Scientist: The target is the small subunit of molybdopterin converting factor from Thermoproteus: MRVKVRIMAPLYFGLDSVDQIRLELELPEGSTVEDVIDKIDSLYKGFKNKIIKNNKIIDMHDILVNGRSIDFLEGLKTKIKDNDLIIIVSPFGG

The starting minibinder is: SKLEGVSREEFKNKFDEHLKKYGKSKSYEEIFQDVLWEVMKILSPGVPIGEDDEKLALFVRAVMLIKREAPKIKNDEEADKLVDKVVDILQ

Predicted complex (target, then binder):
């Protein structure tokens, strides 16, 4: 399945871009938000450590699935679906 | 931008509907996020949130304001003040 990813304020995550990053990722059926983060980390080494600590999203960061914070879903274990929009947000991404 | 400023009345009406239906089961933060998502979709239905950089940036700014301020809300009067701040971002 394919998911759309938007990384807001990518410099905050140590990525080499001032503009938001647009990705389209292919992942196995039954993949979770954490699997998306792992896939991004495989493309941008170190990304995961800038948003996840102790198996939780770092304070004032967020991951939105179709506009809804994973805090109101199943957290990192939230299952993604084909064509989901995933927005990765830092304190400076707004 | 295709966003012609969000009507305060439209956002407020959606917020009050959600608060009435879900106020005992959802936090102010959840209600604000849900209403924001609905409003952004309705007002620009030909432009998906993820496909327009300006629309996405406005949406994320509003989400982060909600995330900072909604947990502090103690009553509906304070919620109404946050409605105003969110609408100001979207105009």
């Amino acid at each position: 399945m394919r998911v759309k990813v938007r990384i807001m304020a990518p410099l905050y995550f140590g990525l080499d871009s001032v503009d938001q990053i647009r990705l389209e990722l292919e992942l196995p059926e039954g993949s979770t938000v954490e699997d998306v983060i792992d896939k991004i980390d495989s493309l941008y080494k170190g990304f995961k450590n800038k948003i996840i600590k102790n198996n939780k999203i770092i304070d004032m960061h967020d991951i939105l699935v179709n506009g809804r914070s994973i805090d109101f879903l199943e957290g990192l274990k939230t299952k993604i679906k084909d064509n989901d929009l995933i927005i990765i947000v830092s304190p400076f991404g707004g | 931008s295709k966003l012609e400023g969000v009507s305060r009345e439209e956002f407020k009406n959606k917020f009050d509907e959600h608060l009435k239906k879900y106020g005992k089961s959802k936090s102010y933060e959840e209600i604000f996020q849900d209403v924001l998502w609905e409003v952004m979709k309705i007002l620009s239905p030909g432009v998906p949130i993820g496909e327009d950089d300006e629309k996405l940036a406005l949406f994320v700014r509003a989400v982060m304001l909600i995330k900072r301020e909604a947990p502090k809300i103690k009553n509906d009067e304070e919620a109404d003040k946050l409605v105003d701040k969110v609408v100001d971002i979207l105009q």

Colleague: All structures and binding effects here are computed estimates, not measurements.

Scientist: What happens to binding if we go with G50R/K67R?

Colleague: It is predicted to weaken. Binder R50 adds contacts with target N83 and L85, while R67 keeps the salt bridges to target D62 and D71. Binder Q33 loses a hydrogen bond, but the contacts don't clearly explain the decline.

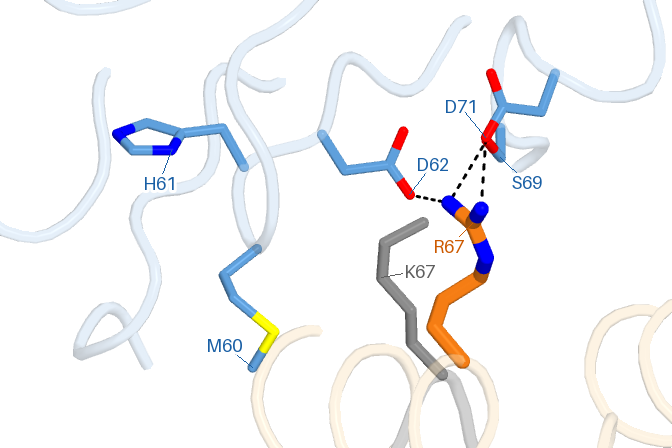
K67R near target D62, S69 and D71, with the old side chain gray, the new one orange and target residues blue. Throughout, dashed lines are the polar contacts of just the one model drawn; the text goes by what most predictions agree on, which may be fewer bonds.

Scientist: Any binding benefit from E51R/D53Y?

Colleague: None; it's a predicted liability. Binder E51 forms salt bridges with target K4, R6 and R22, and D53 with R22. All of these vanish, and arginine probably suits that positive patch poorly.

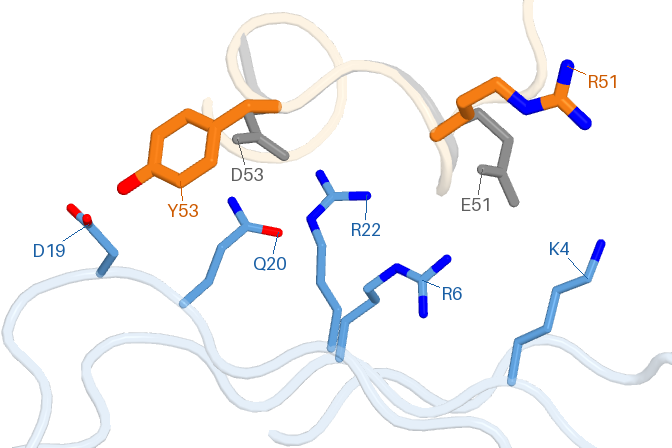
E51R/D53Y beside target K4, R6, Q20 and R22.

Scientist: Would K26R/E29R make a stronger or weaker candidate?

Colleague: Stronger, by prediction, so it becomes the current lead. Binder E29 only rests against target F72. R29 keeps that contact, bridges to target D62 and D71 and hydrogen-bonds to S69, which likely explains the gain. Binder position 26 still leaves a positive charge near target R68.

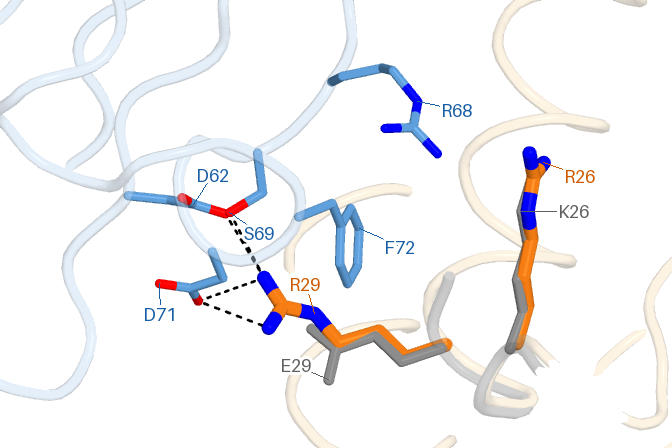
K26R/E29R with target D62, R68, S69, D71 and F72.

Scientist: What is the expected outcome of E10L/D52S/V60A/D88E against the current lead?

Colleague: Binding likely improves, and all four swaps carry forward. Binder positions 10 and 88 make no lasting target contact, and 52 only grazes target R22. A60 touches target M8 and V89 as valine does. Its smaller size may let the helix settle better, but the contacts single out no swap.

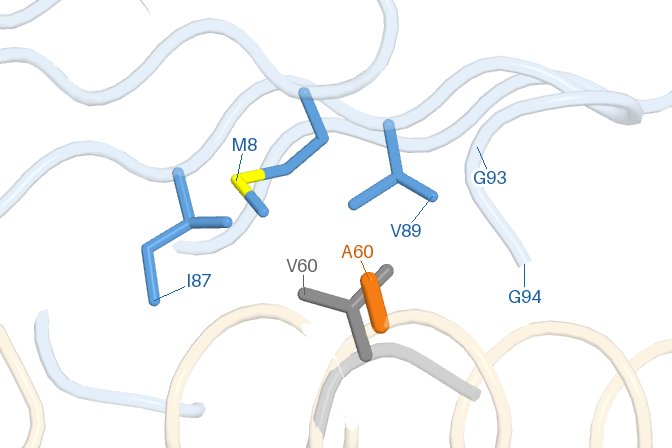
V60A near target M8, I87 and V89.

Scientist: Can you help me understand how Q33L/F59Y affects recognition?

Colleague: Predicted recognition is essentially the same, so the current lead stays. Binder L33 loses glutamine's hydrogen bond to the target G67 backbone, and Y59 keeps target I87 but leaves L64 and G67. New contacts from binder M64 and K67 may compensate.

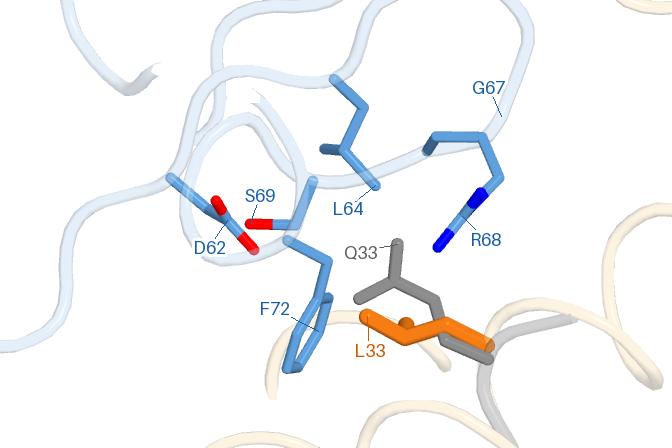
Q33L among target L64, G67, S69 and F72.

Scientist: How does D53N/R61H alter the interaction?

Colleague: The modelled interaction is about unchanged, and neither swap is kept. Binder N53 retains its contacts with target Q20 and trades the R22 salt bridge for a hydrogen bond, suggesting the charge is dispensable here. Binder H61 only brushes target G94, where arginine packs.

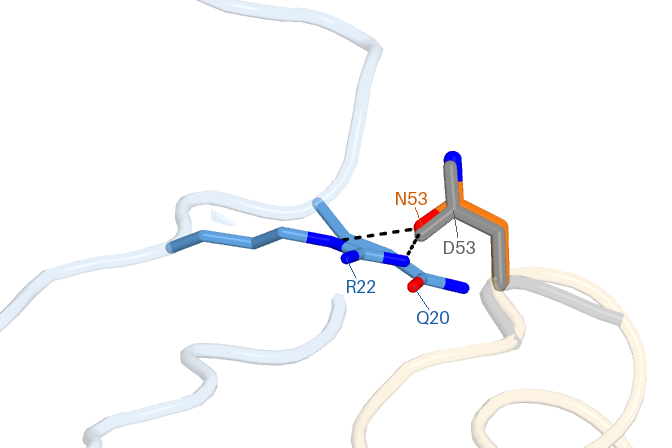
D53N beside target Q20 and R22.

Scientist: What happens with R29K/E51D?

Colleague: Predicted binding gets weaker, although both charges are preserved. Binder K29 bridges to target D71 but loses D62 and S69. The shorter D51 keeps only the R6 salt bridge, losing those to target K4 and R22. Reach and shape seem to matter alongside charge.

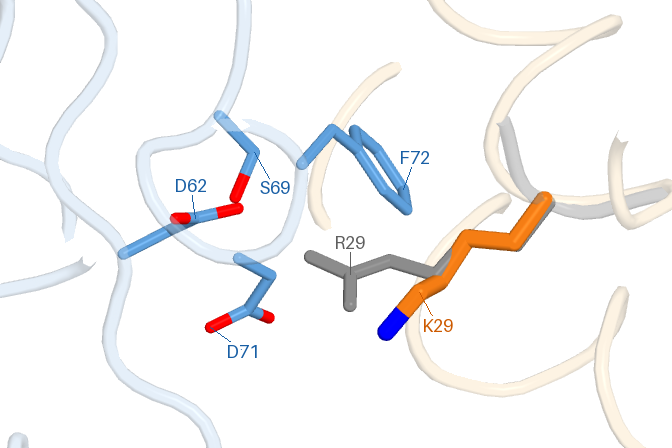
R29K with target D62, S69, D71 and F72.

Scientist: Is there any benefit from K14M/R29E/Q33M/A60V?

Colleague: None; the predicted loss is large. Binder E29 and M33 keep only target F72, giving up the salt bridges to D62 and D71 and the hydrogen bonds to S69 and G67. Those losses are the likely cause, since binder V60 has the same partners as alanine and position 14 has no stable contact.

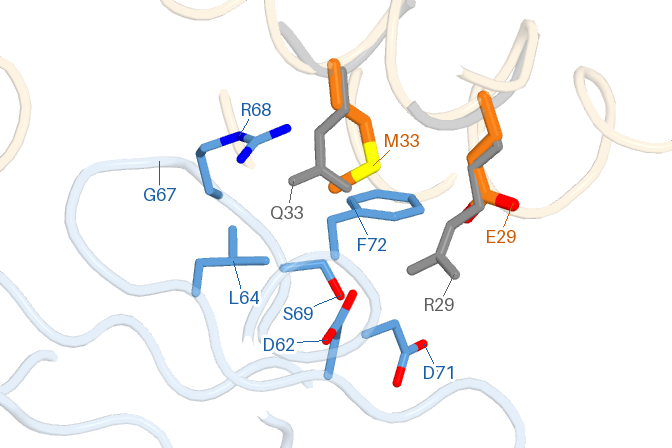
R29E/Q33M near target D62, G67, S69, D71 and F72.

Scientist: Would R29Q/V63M be stronger or weaker?

Colleague: Weaker, the prediction suggests. Neutral Q29 on the binder still touches target F72 but loses arginine's polar network, and nearby Q33 loses contacts too. Binder M63 meets target L64 just as valine does, so position 29 is the likelier cause.

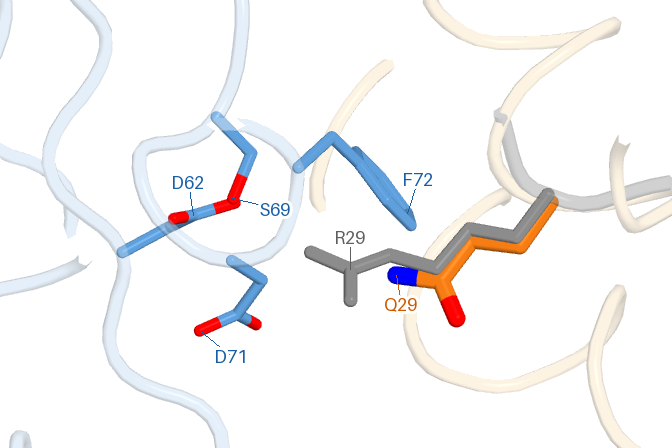
R29Q beside target D62, S69, D71 and F72.

Scientist: What should we expect from E30K/E51S?

Colleague: Binding is likely much impaired. Binder K30 replaces a salt bridge to target R68 with a like charge, and binder D34 loses its bridge there too. S51 lets go of target K4, R6 and R22. Both positive sites lose their acidic partners, which plausibly explains the size of the drop.

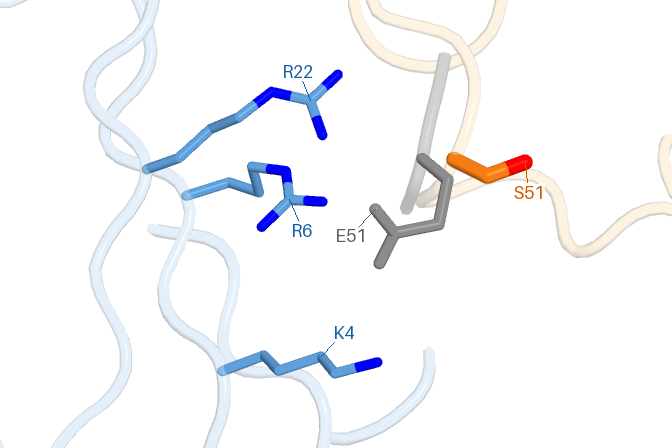
E51S near target K4, R6 and R22.

Scientist: I wonder how E30Q/D34F/A57Q/A60L affects recognition.

Colleague: Predicted recognition suffers badly, and no reliable bound arrangement emerges. The swaps remove both binder acids that pair with target R68 and enlarge two alanines near target M8. Lost attraction and crowding are both possible causes.

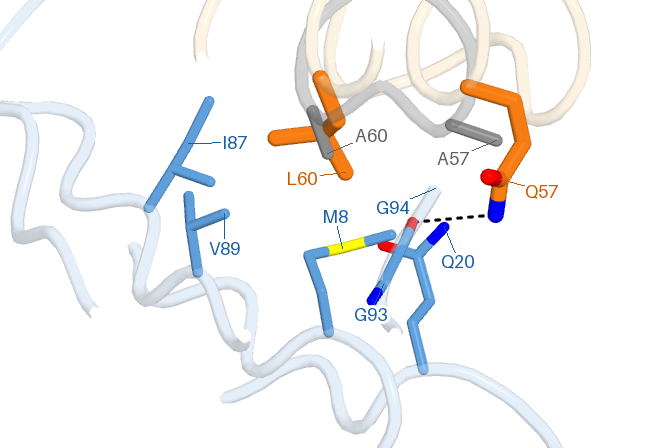
A57Q/A60L near target M8, Q20 and V89.

Scientist: Tell me how A57K/K67M changes the interaction.

Colleague: It is predicted to strengthen, giving a new current lead. Binder A57 hardly reaches the target, whereas K57 forms a salt bridge with target D19. Binder M67 exchanges lysine's hydrogen bond to the target H61 backbone for packing against M60, H61 and D62. Binder Q33 also shifts to bond with target D62. Either swap could be responsible.

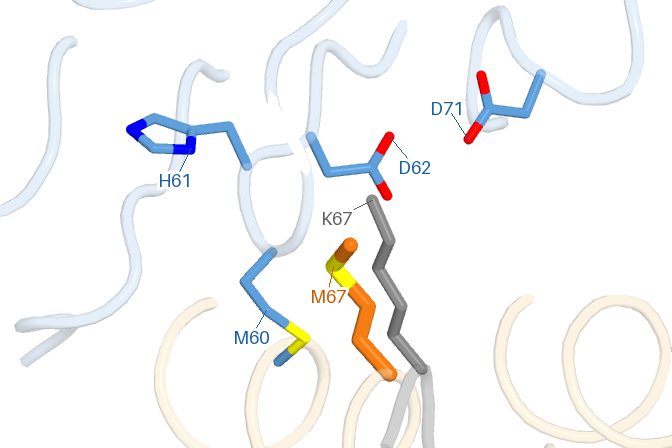
K67M with target M60, H61 and D62.

Scientist: And if we go with L56G/K57N/F59M/V63R?

Colleague: Predicted binding falls sharply, with the binder's placement left uncertain. Glycine removes the binder leucine lying against target R6, M8 and I87, and may loosen the helix. The swaps also remove the charge paired with target D19, replace the ring on L64 and I87, and put arginine near that hydrophobic surface. Any could contribute.

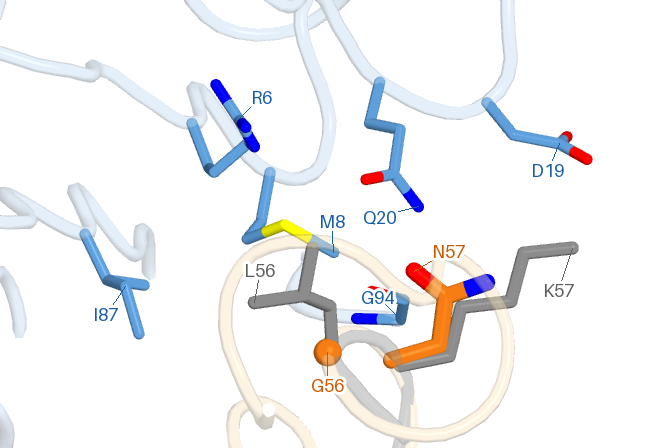
L56G/K57N laid onto the earlier design's pose, near target R6, M8, D19 and I87.

Scientist: Does E30D/R68N bring any benefit?

Colleague: No, it's a predicted liability. Binder D30 keeps target R68 and F72, and binder N68 makes fuller contact with target M60 than arginine does. Binder Q33 loses its bond to target D62, but otherwise the contacts offer little explanation.

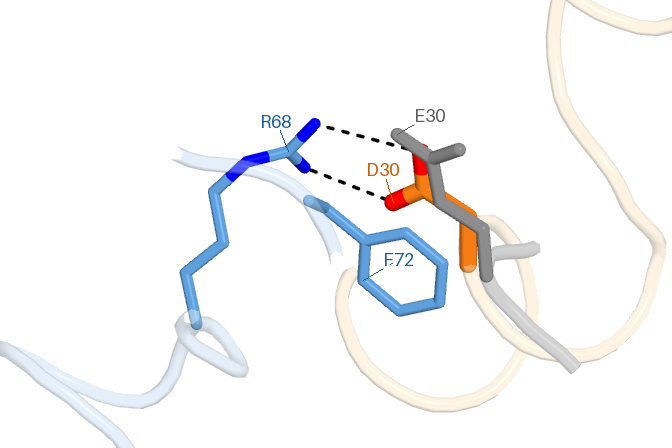
E30D beside target R68 and F72.

Scientist: Is E30K/L56K/F59L/R61N a stronger or weaker candidate?

Colleague: Far weaker in the prediction, with no dependable docking. Binder K30 presumably repels target R68, while K56 puts a charge where leucine meets target M8 and I87, beside the positive R6. Binder 59 and 61 also shrink, from side chains touching target L64 and G94 respectively, so the causes can't be separated.

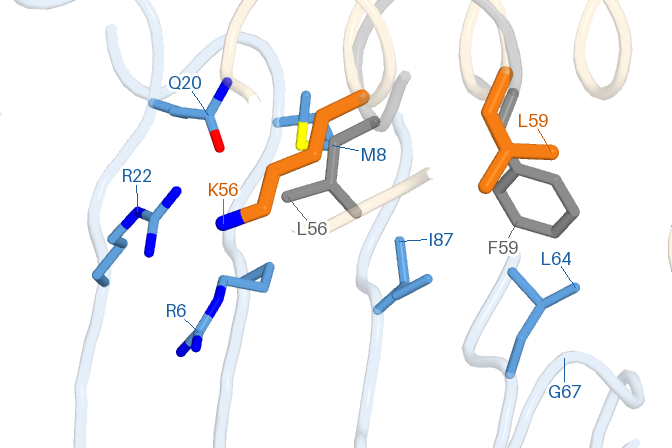
L56K/F59L laid onto the earlier design's pose, near target R6, M8, L64 and I87.

Scientist: What is the expected result of D34T/W37K/E51Y/S52Y?

Colleague: Binding is likely far poorer, and the complex can't be modelled with confidence. The binder loses the acids facing target R68 and the K4, R6 and R22 cluster. It also loses the tryptophan that covers target N66, G67 and I87 and bonds to the N66 backbone. Those losses probably add up, while binder position 52 has little contact to lose.

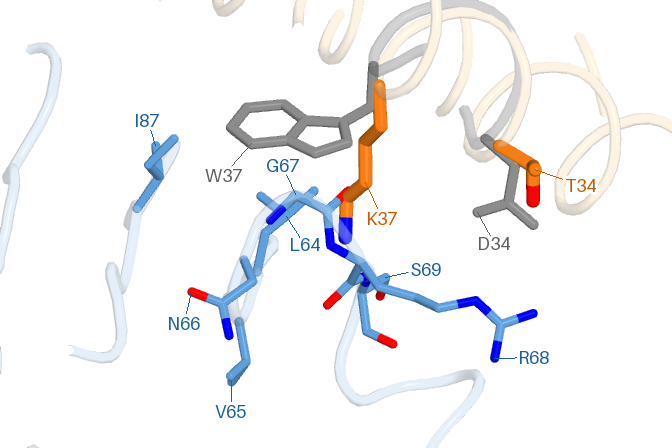
D34T/W37K laid onto the earlier design's pose, near target N66, G67, R68 and I87.

Scientist: Which design comes out best overall?

Colleague: The one combining K26R/E29R, E10L/D52S/V60A/D88E and A57K/K67M. It is predicted to bind far better than the start, with a confidently modelled interface: SKLEGVSRELFKNKFDEHLKKYGKSRSYREIFQDVLWEVMKILSPGVPIGESDEKLKLFARAVMLIMREAPKIKNDEEADKLVDKVVEILQ

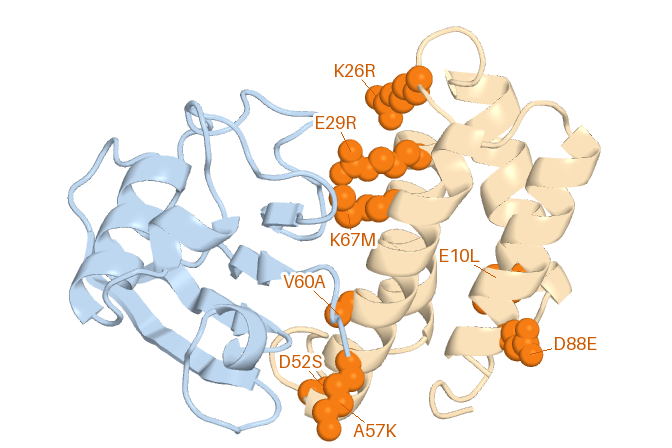
The final complex, with the target pale blue, the binder pale orange and side chains that differ from the start as orange spheres.

Scientist: So what does this target want from a binder?

Colleague: The predictions favor a hydrophobic centre ringed by matched charges, though every candidate combines swaps, so individual roles are inferred. Binder W37, L56, F59, A60 and M64 cover the target surface around M8, L64, I87 and V89, with M67 against target M60 and H61.

Around that centre, they favor arginine at binder 29 for target D62 and D71, and lysine at 57 for target D19. They also favor acids at binder 30 and 34 for target R68, with glutamate preferred at 30, and glutamate at 51 to span target K4, R6 and R22. Binder 33, 53 and 61 look more tolerant, and tyrosine seems acceptable at 59.

The predictions argue against reversing or removing those key charges, and even against the conservative R29K/E51D pair. They also disfavor candidates that enlarge binder position 60, or that put glycine or a charge into the hydrophobic centre.